# Fitting an antibody to the acidic face of acyl carrier protein

How do you grip a surface that is both greasy and negatively charged? On this acyl carrier protein from Aerococcaceae, the site is mostly helical, with hydrophobic side chains lying among aspartates and glutamates. A binder has to cover the former while compensating the latter for the water they lose.

The target sequence: MNTFETVQKLIVDKFGVTKEDVTPQMTFDDLGADSLDVVEFVMEVEDQFGIEFEDDRIESLNNIQDAVAYIDELKGQ

The starting antibody Fv: VH: QVQLVQSGAEVKKPGASVKVSCKAFGYTSSRRLIHWVRQAPGQGLEWVGWIYLGLGLAKYAQKFQGRVTMTRDTSISTAYMELSRLRSDDTAVYYCARPRGPGPGRRLAVWGQGTMVTVSS VL: DIQMTQSPSSVSASVGDRVTIACRASQDISNRLNWYQQRPGKAPQLLIYAADNLQSGVPSRFSGSGSGTDFTLTINSLQPEDFATYYCQQGFSYMFTFGGGTKLEIK

Modelled complex:
């Protein structure tokens, strides 16, 4: 699975939405996520990909594509 | 190897507050979460909450909402749990614990030795 | 919140016995169920994570099974050091809950 598909699965699991609901432009606000929900999502991503997000980058995540782009950036390091 | 060392036993009166510390020692691949779990004498384990160390964000079990505050000082690798308006039924051993290793951080692989807090008149 | 129900609350068994402990969740938690051992006077120790994965250093006589709502911890060929209380814990959300515990006593 590519990065988006993996993130999509994690969003489905965490938030109980359907796979079809999750688009790159979907915001965490669209999911009804608060700061704690975003942090929990990030922790699952870090575990799944074996990476570590910087705290200021976590605070700047707005939509699913932001997360995917940052994951790909960290994977390339 | 990772080790969590907690502050010493406390004796408090009802209505007081207690602040328990949890310091991380040794090599660690994660700095994200510290969980707090308590155990009253002869009773089971009860989750109190967690703190996400990098951002200082915390989530508490509903039972403790409004009475517990979790903080940290990353410069000394230490997490804190403060419980206010203590009651006799807050008497328990308080543990800090954290995930370790690859895979989901949904398990508590490393535990502190525990801090006994006794609340008595 | 997700409620975790363990049974039995205690069990007596002999060295060499096979012991089974059950844990039931109030909702589907997938495979996100962990098992801990707590010896008297000690902090808990992780035994099994994600239903059936042995934590590093745990003897192979311990095994876990289940998914969804019903989970089992099995100890094959019980040893004297296995005297302890065993707890299940759901990790489906980061708001953890524990089962009530099962105290294992040797006859």
């Amino acid at each position: 699975m590519n990065t988006f598909e993996t993130v999509q699965k994690l969003i489905v699991d965490k938030f109980g939405v359907t796979k079809e609901d999750v688009t790159p432009q979907m915001t965490f606000d669209d999911l009804g996520a608060d700061s704690l929900d975003v942090v929990e999502f990030v922790m699952e991503v870090e575990d799944q990909f074996g990476i570590e997000f910087e705290d200021d980058r976590i605070e700047s995540l707005n939509n699913i594509q932001d997360a995917v782009a940052y994951i790909d950036e960290l994977k390339g390091q | 190897q990772v080790q969590l060392v907690q502050s010493g036993a406390e004796v408090k009166k009802p209505g007081a507050s207690v602040k328990v510390s949890c310091k991380a020692f040794g090599y660690t691949s994660s700095r994200r979460l510290i969980h707090w779990v308590r155990q009253a004498p002869g009773q089971g384990l009860e989750w109190v909450g967690w703190i996400y160390l990098g951002l200082g964000l915390a989530k508490y079990a509903q039972k403790f909402q409004g009475r517990v505050t979790m903080t940290r000082d990353t410069s000394i690798s230490t997490a804190y749990m403060e419980l206010s308006r203590l009651r006799s039924d807050d008497t328990a051993v308080y543990y800090c614990a954290r995930p370790r290793g690859p895979g989901p951080g949904r398990r508590l692989a490393v535990w502190g030795q525990g801090t006994m807090v006794t609340v008595s008149s | 919140d997700i409620q975790m129900t363990q049974s039995p609350s205690s069990v007596s068994a002999s060295v060499g016995d096979r012991v089974t402990i059950a844990c039931r969740a109030s909702q589907d938690i997938s495979n996100r169920l962990n098992w801990y051992q707590q010896r008297p006077g000690k902090a808990p120790q992780l035994l099994i994570y994600a239903a059936d994965n042995l934590q590093s250093g745990v003897p192979s006589r311990f095994s876990g099974s289940g998914s969804g709502t019903d989970f089992t911890l099995t100890i094959n060929s019980l040893q004297p050091e296995d005297f302890a209380t065993y707890y299940c814990q759901q990790g489906f959300s980061y708001m953890f809950t524990f089962g009530g515990g099962t105290k294992l006593e040797i006859k």

Residues are numbered sequentially along each chain, not by an antibody scheme. The structures and outcomes here are computed, so treat them as plausible estimates rather than measurements. Each design mutates the template, meaning the best design so far.

## The heavy chain around target Val39 and Met43

What does heavy-chain Leu55Phe/Pro104Val do? Leu55, in CDR-H2, rests against target Asp55, Ile58 and Glu59, while Pro104, in CDR-H3, grazes target Asp47. The pair is predicted to be tolerated, with no clear gain, and the template stays. Phe55 adds target Val39 to its neighbours, but heavy-chain Tyr52 loses target Ile58 and Val104 makes no lasting contact. The gains and losses may cancel.

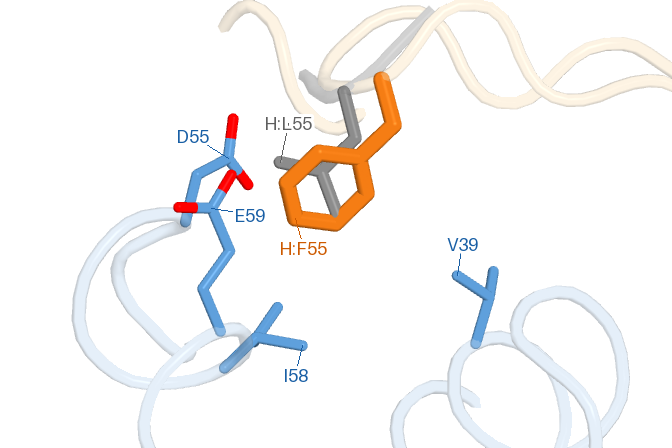
Heavy-chain Leu55Phe, with the old side chain in gray, the new one in orange, and target Val39, Asp55, Ile58 and Glu59 in blue. Each close-up shows one of several predicted models, with close polar atoms joined by dashes; the text goes by what most predictions agree on, which may be fewer bonds.

How does heavy-chain Leu33Tyr fare with light-chain Arg32Val? Leu33, in CDR-H1, lies on target Met43, and the CDR-L1 arginine just reaches target Glu44. The modelled interface deteriorates. The antibody cannot be placed reliably, so there are no contacts to show which mutation is responsible.

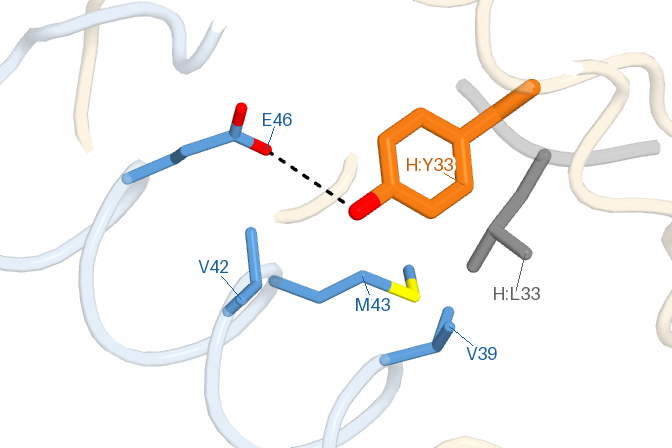
Heavy-chain Leu33Tyr beside target Val39, Val42, Met43 and Glu46.

What about heavy-chain Leu33Trp alone, replacing the same contact with target Met43? This design is level with the template by the score and is not adopted. Trp33 covers target Val39 and Met43 and hydrogen-bonds to Glu46. Heavy-chain Pro102 and Arg106 pick up target Gly50 and Met43, respectively, while heavy-chain Tyr52 loses target Ile58. There appears to be room for a large ring, so bulk alone is unlikely to explain the previous result.

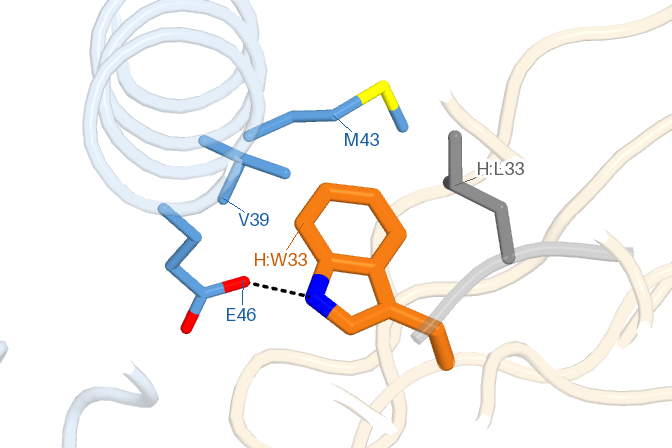
Heavy-chain Leu33Trp with target Val39, Met43 and Glu46.

What happens with heavy-chain Arg32Tyr/Leu33Val? This CDR-H1 arginine forms salt bridges with target Glu46, Glu52 and Asp55 and hydrogen-bonds to the backbone of Phe53, while Leu33 touches target Met43. The mutations are expected to reduce affinity, and no dependable binding geometry emerges. Removing a positive charge from an acidic cluster is a likely cause, though the shorter valine may contribute.

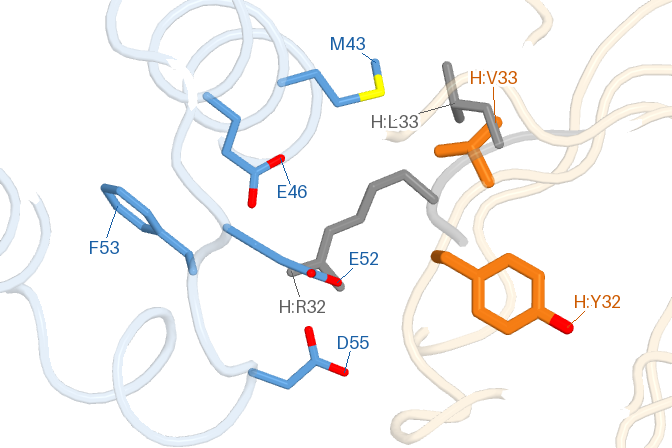
Heavy-chain Arg32Tyr/Leu33Val among target Met43, Glu46, Glu52, Phe53 and Asp55.

## The helix face and its neighbouring carboxylates

How does the interface respond to heavy-chain Trp50Thr? The CDR-H2 tryptophan spreads across target Leu36, Val39, Glu40 and Met43. The mutation is predicted to be damaging and leaves the antibody's position uncertain. Threonine is probably too small to span successive helical turns as the indole ring does.

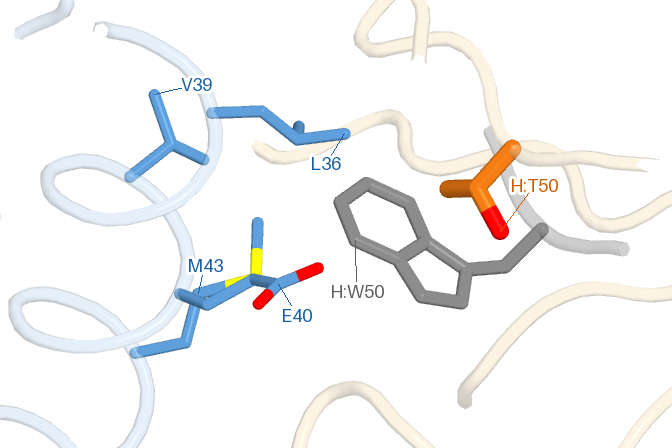
Heavy-chain Trp50Thr facing target Leu36, Val39, Glu40 and Met43.

And heavy-chain Arg32Asp, at the residue that engages target Glu46, Glu52, Asp55 and the Phe53 backbone? The design is inferior by the score, with no convincing pose. Aspartate would put a negative charge among carboxylates, presumably turning attraction into repulsion. As a lone mutation, it shows that this position matters to the prediction in its own right.

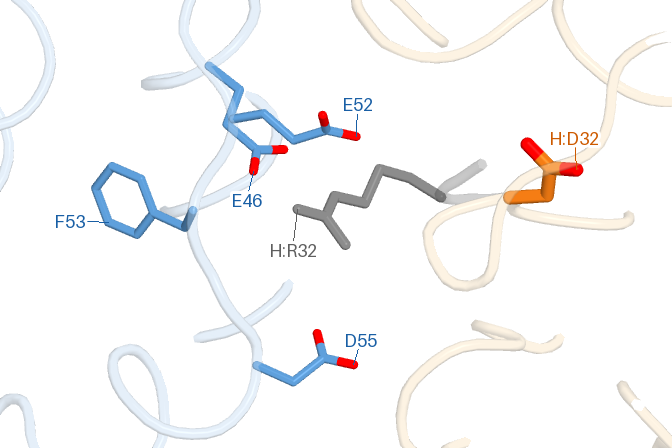
Heavy-chain Arg32Asp with target Glu46, Glu52, Phe53 and Asp55.

What comes of heavy-chain Tyr52Ala/Lys59Met? In CDR-H2, Tyr52 contacts target Val39, Met43 and Ile58, and Lys59 lies against target Glu40 in a salt bridge. Affinity is expected to fall, and the complex is poorly defined. The design gives up both an aromatic surface and a charge pair, and either loss could account for the result.

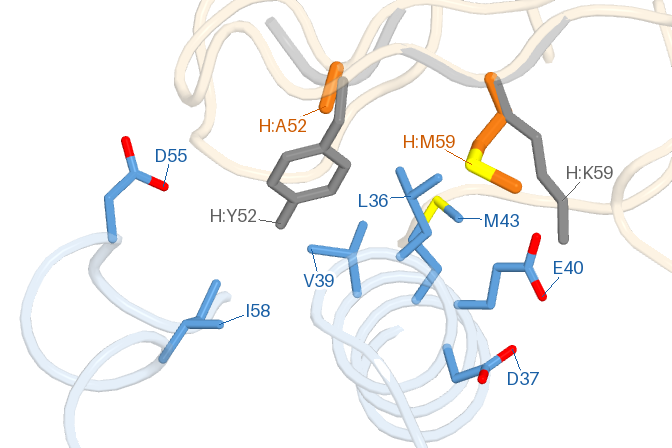
Heavy-chain Tyr52Ala/Lys59Met laid onto the template's pose, near target Val39, Glu40, Met43 and Ile58.

## The acidic rim, from target Glu44 to Glu59

Where does heavy-chain Gly105Thr with light-chain Arg32Lys lead? Gly105, in CDR-H3, hydrogen-bonds through its backbone to target Asp47, and the light-chain arginine skims target Glu44. The modelled interface improves, and this design becomes the template. Thr105 keeps the backbone bond, adds a further hydrogen bond to Asp47 and nestles against it, whereas Lys32 has no consistent partner. Threonine's hydroxyl suits a carboxylate, making it a plausible explanation, but neither mutation is tested alone.

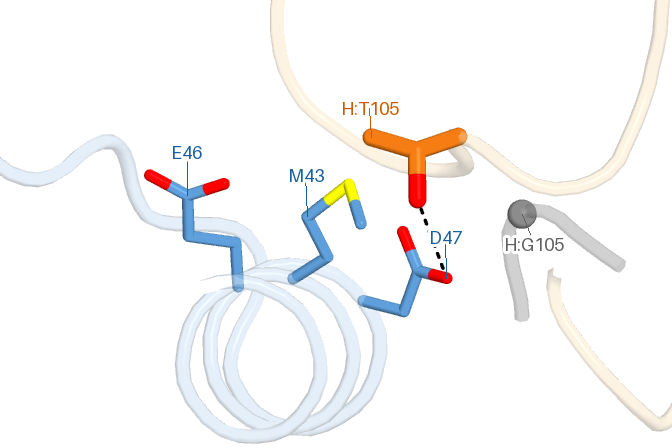
Heavy-chain Gly105Thr next to target Met43, Glu46 and Asp47.

What is the effect of heavy-chain Arg31Lys/Tyr52Asp? Arg31, in CDR-H1, has no regular contact with the target, while Tyr52 sits on target Val39, Met43 and Ile58. The pair is predicted to be damaging, and no trustworthy pose results. The lysine keeps its position's charge, so suspicion falls on Asp52, which would bring a carboxylate to a hydrophobic patch ringed by acids.

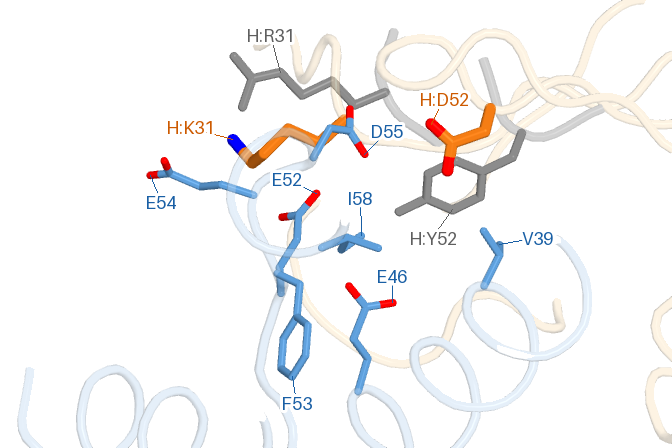
Heavy-chain Arg31Lys/Tyr52Asp with nearby target residues, including Val39, Glu52, Asp55 and Ile58.

How about heavy-chain Arg32Tyr/Gly103Tyr? In this template, Arg32 pairs with target Glu46 and leans on Glu52, and Gly103 in CDR-H3 brushes target Asp47. The design is far inferior by the score and has no settled orientation. That fits the earlier losses of this arginine, although replacing a flexible glycine could also distort CDR-H3.

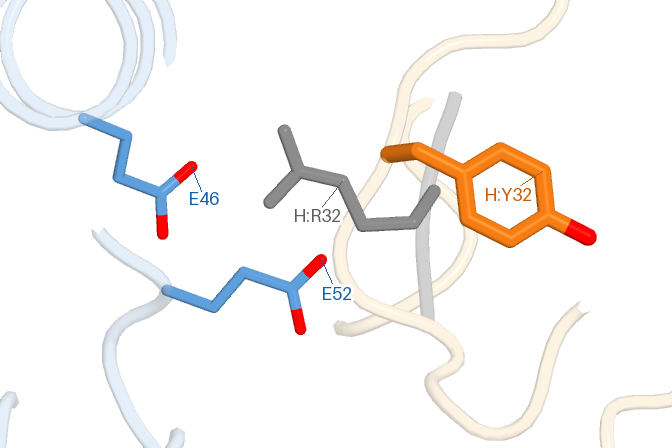
Heavy-chain Arg32Tyr beside target Glu46 and Glu52.

What follows from heavy-chain Leu55Asn/Ala58Ser? Leu55 now rests on target Glu59, and Ala58, also in CDR-H2, only just meets target Leu36. The modelled interface deteriorates sharply, leaving no contacts that can be read with confidence. Both mutations make the loop more polar, which may suit the nearby hydrophobic surface poorly.

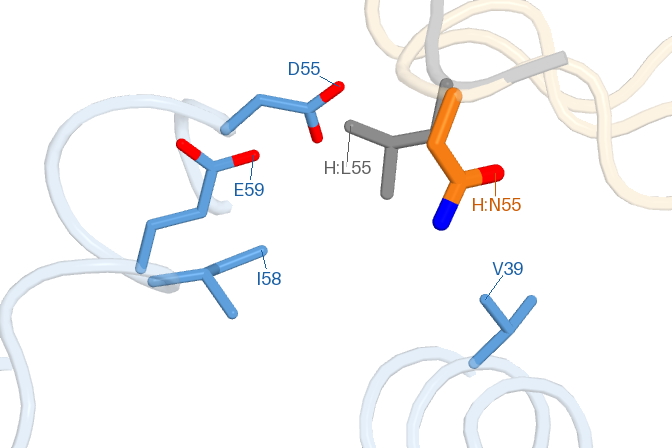
Heavy-chain Leu55Asn with target Val39, Asp55, Ile58 and Glu59.

## CDR-H2 and CDR-L3

What does heavy-chain Leu55Phe do alongside light-chain Phe92His? The leucine contacts target Glu59, while Phe92 in CDR-L3 has no stable hold on the target. The combination is expected to enhance affinity and is carried forward as the template. Phe55 reaches target Val39, Asp55, Ile58 and Glu59. Heavy-chain Tyr52 gains a hydrogen bond to target Asp55 but gives up Met43 and Ile58, and His92 finds no steady partner.

The broader ring plausibly fills this patch better. Yet the same mutation brought no gain when paired with Pro104Val in the starting antibody, so its companion mutation or the changed template probably matters.

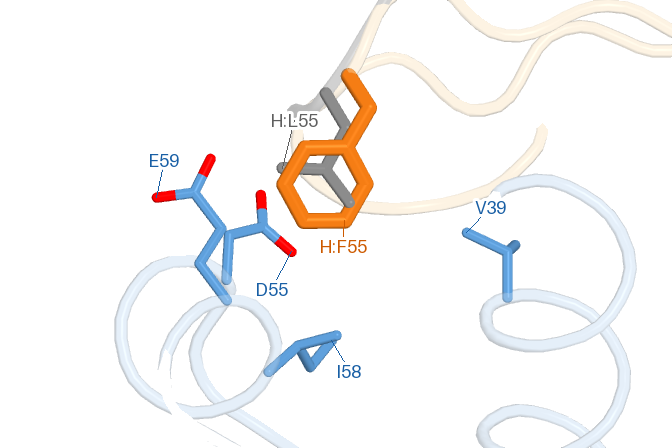
Heavy-chain Leu55Phe among target Val39, Asp55, Ile58 and Glu59.

How does heavy-chain Tyr52Ala/Leu57Asp compare? Tyr52 touches target Val39 and hydrogen-bonds to target Asp55, and its CDR-H2 neighbour Leu57 lies on target Ser35. The pair is predicted to be severely damaging, with no reliable placement. The lost ring and the added negative charge are both credible causes.

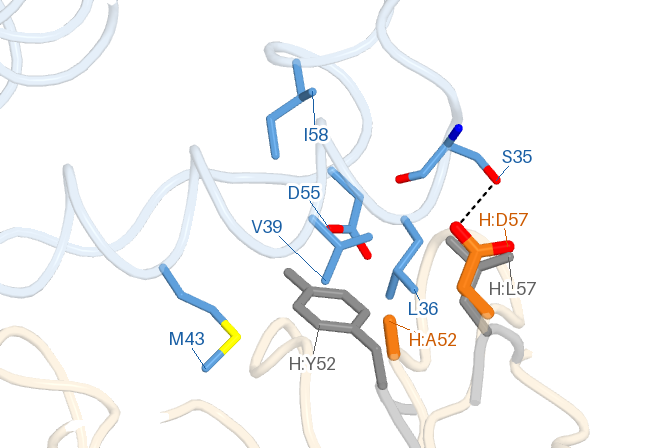
Heavy-chain Tyr52Ala/Leu57Asp near target Ser35, Leu36, Val39 and Asp55.

What if heavy-chain Phe55Ser is joined by light-chain Tyr94Lys? Phe55 covers target Val39, Asp55, Ile58 and Glu59. Tyr94, in CDR-L3, lies against target Glu40 and Met43 and hydrogen-bonds to Asp47. Expected affinity drops steeply, and the binding mode is unresolved. A new positive charge apparently cannot make up for removing both rings, even on this acidic target.

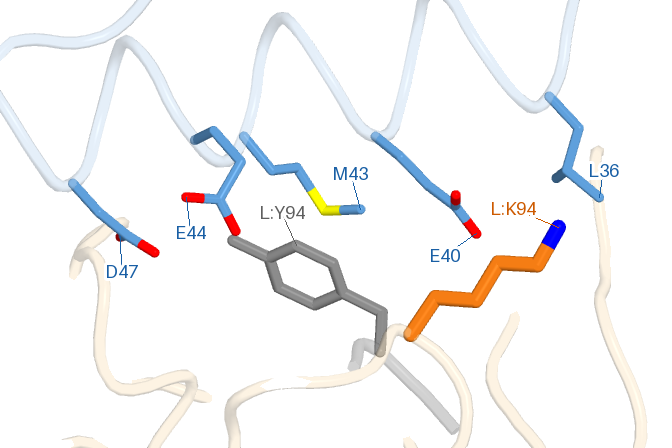
Light-chain Tyr94Lys laid onto the template's pose, with target Leu36, Glu40, Met43, Glu44 and Asp47.

And heavy-chain Leu57Phe with light-chain Tyr94Ser? The leucine meets target Ser35, and the tyrosine engages target Glu40, Met43 and Asp47. This design is inferior by the score, and the antibody docks differently. Ser94 now touches target Leu36, while Phe57 makes only glancing contact with target Val39 and Glu59. The tyrosine may help fix the antibody's orientation, though the phenylalanine could also drive the shift.

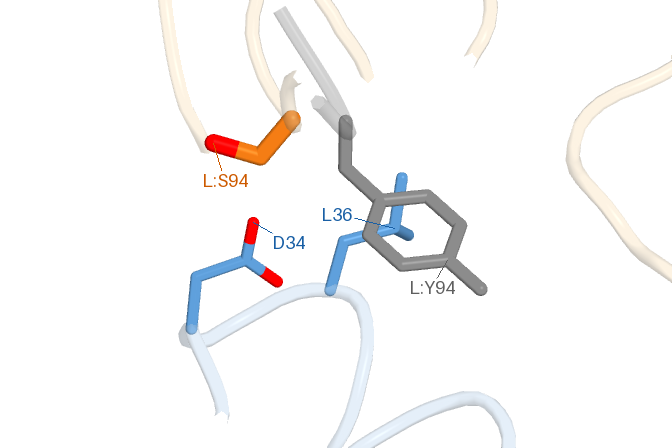
Light-chain Tyr94Ser with the old binder laid onto the new pose, beside target Asp34 and Leu36.

What does light-chain Ser93Arg bring? This CDR-L3 serine has no persistent contact with the target. The modelled interface improves greatly, and the design becomes the template. Arg93 only brushes target Asp13, Lys14 and Glu40. Elsewhere, heavy-chain Arg32 trades its salt bridge with target Glu52 for one with Asp55, and heavy-chain Leu57 gains target Leu36. Longer-range attraction to the acidic surface may help, but the contacts do not explain so large a gain.

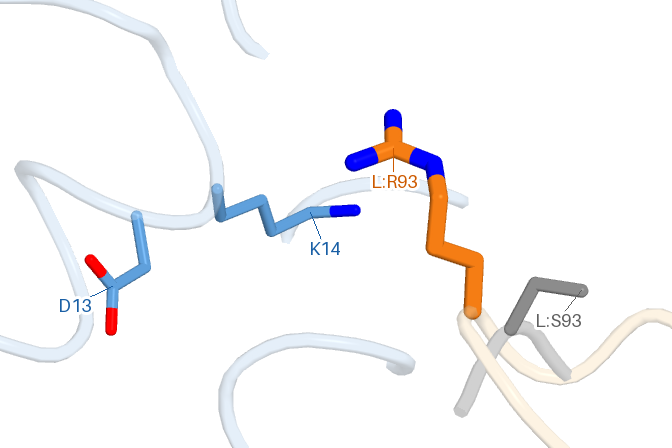
Light-chain Ser93Arg near target Asp13 and Lys14.

## The interface as a whole

The best design carries heavy-chain Leu55Phe/Gly105Thr and light-chain Arg32Lys/Phe92His/Ser93Arg. It is far superior to the starting antibody by the score, and its interface is predicted with confidence.

Its sequence: VH: QVQLVQSGAEVKKPGASVKVSCKAFGYTSSRRLIHWVRQAPGQGLEWVGWIYLGFGLAKYAQKFQGRVTMTRDTSISTAYMELSRLRSDDTAVYYCARPRGPGPTRRLAVWGQGTMVTVSS VL: DIQMTQSPSSVSASVGDRVTIACRASQDISNKLNWYQQRPGKAPQLLIYAADNLQSGVPSRFSGSGSGTDFTLTINSLQPEDFATYYCQQGHRYMFTFGGGTKLEIK

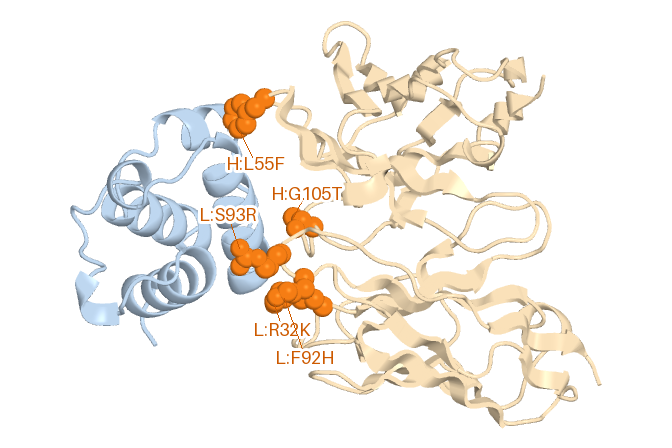
The final complex, with the target in pale blue, the binder in pale orange and side chains that differ from the start as orange spheres.

The predictions favor an aromatic centre. Heavy-chain Trp50 and light-chain Tyr94 cover the target helix around Glu40 and Met43, while heavy-chain Tyr52 and Phe55 span target Val39 and Asp55. Heavy-chain Leu33 and Leu57 extend the nonpolar surface, and position 33 also accepts tryptophan.

Around that centre, they favor positive charges and hydrogen-bond donors. In the heavy chain, Arg32 pairs with target Glu46 and Asp55, Lys59 with target Glu40, and Arg106 with target Glu44 and Asp47, to which Thr105 also hydrogen-bonds. In the light chain, Lys32 ends up paired with target Glu44, and arginine is preferred to serine at position 93 despite little direct contact.

The predictions argue against removing heavy-chain Arg32, shrinking the central aromatics, or placing aspartate in the contacting loops. The evidence is cleanest for heavy-chain Arg32 and Trp50, each mutated alone, while the other warnings rest on paired mutations. Overall, the favored binder adds positive charge at the edge and keeps its aromatic centre intact.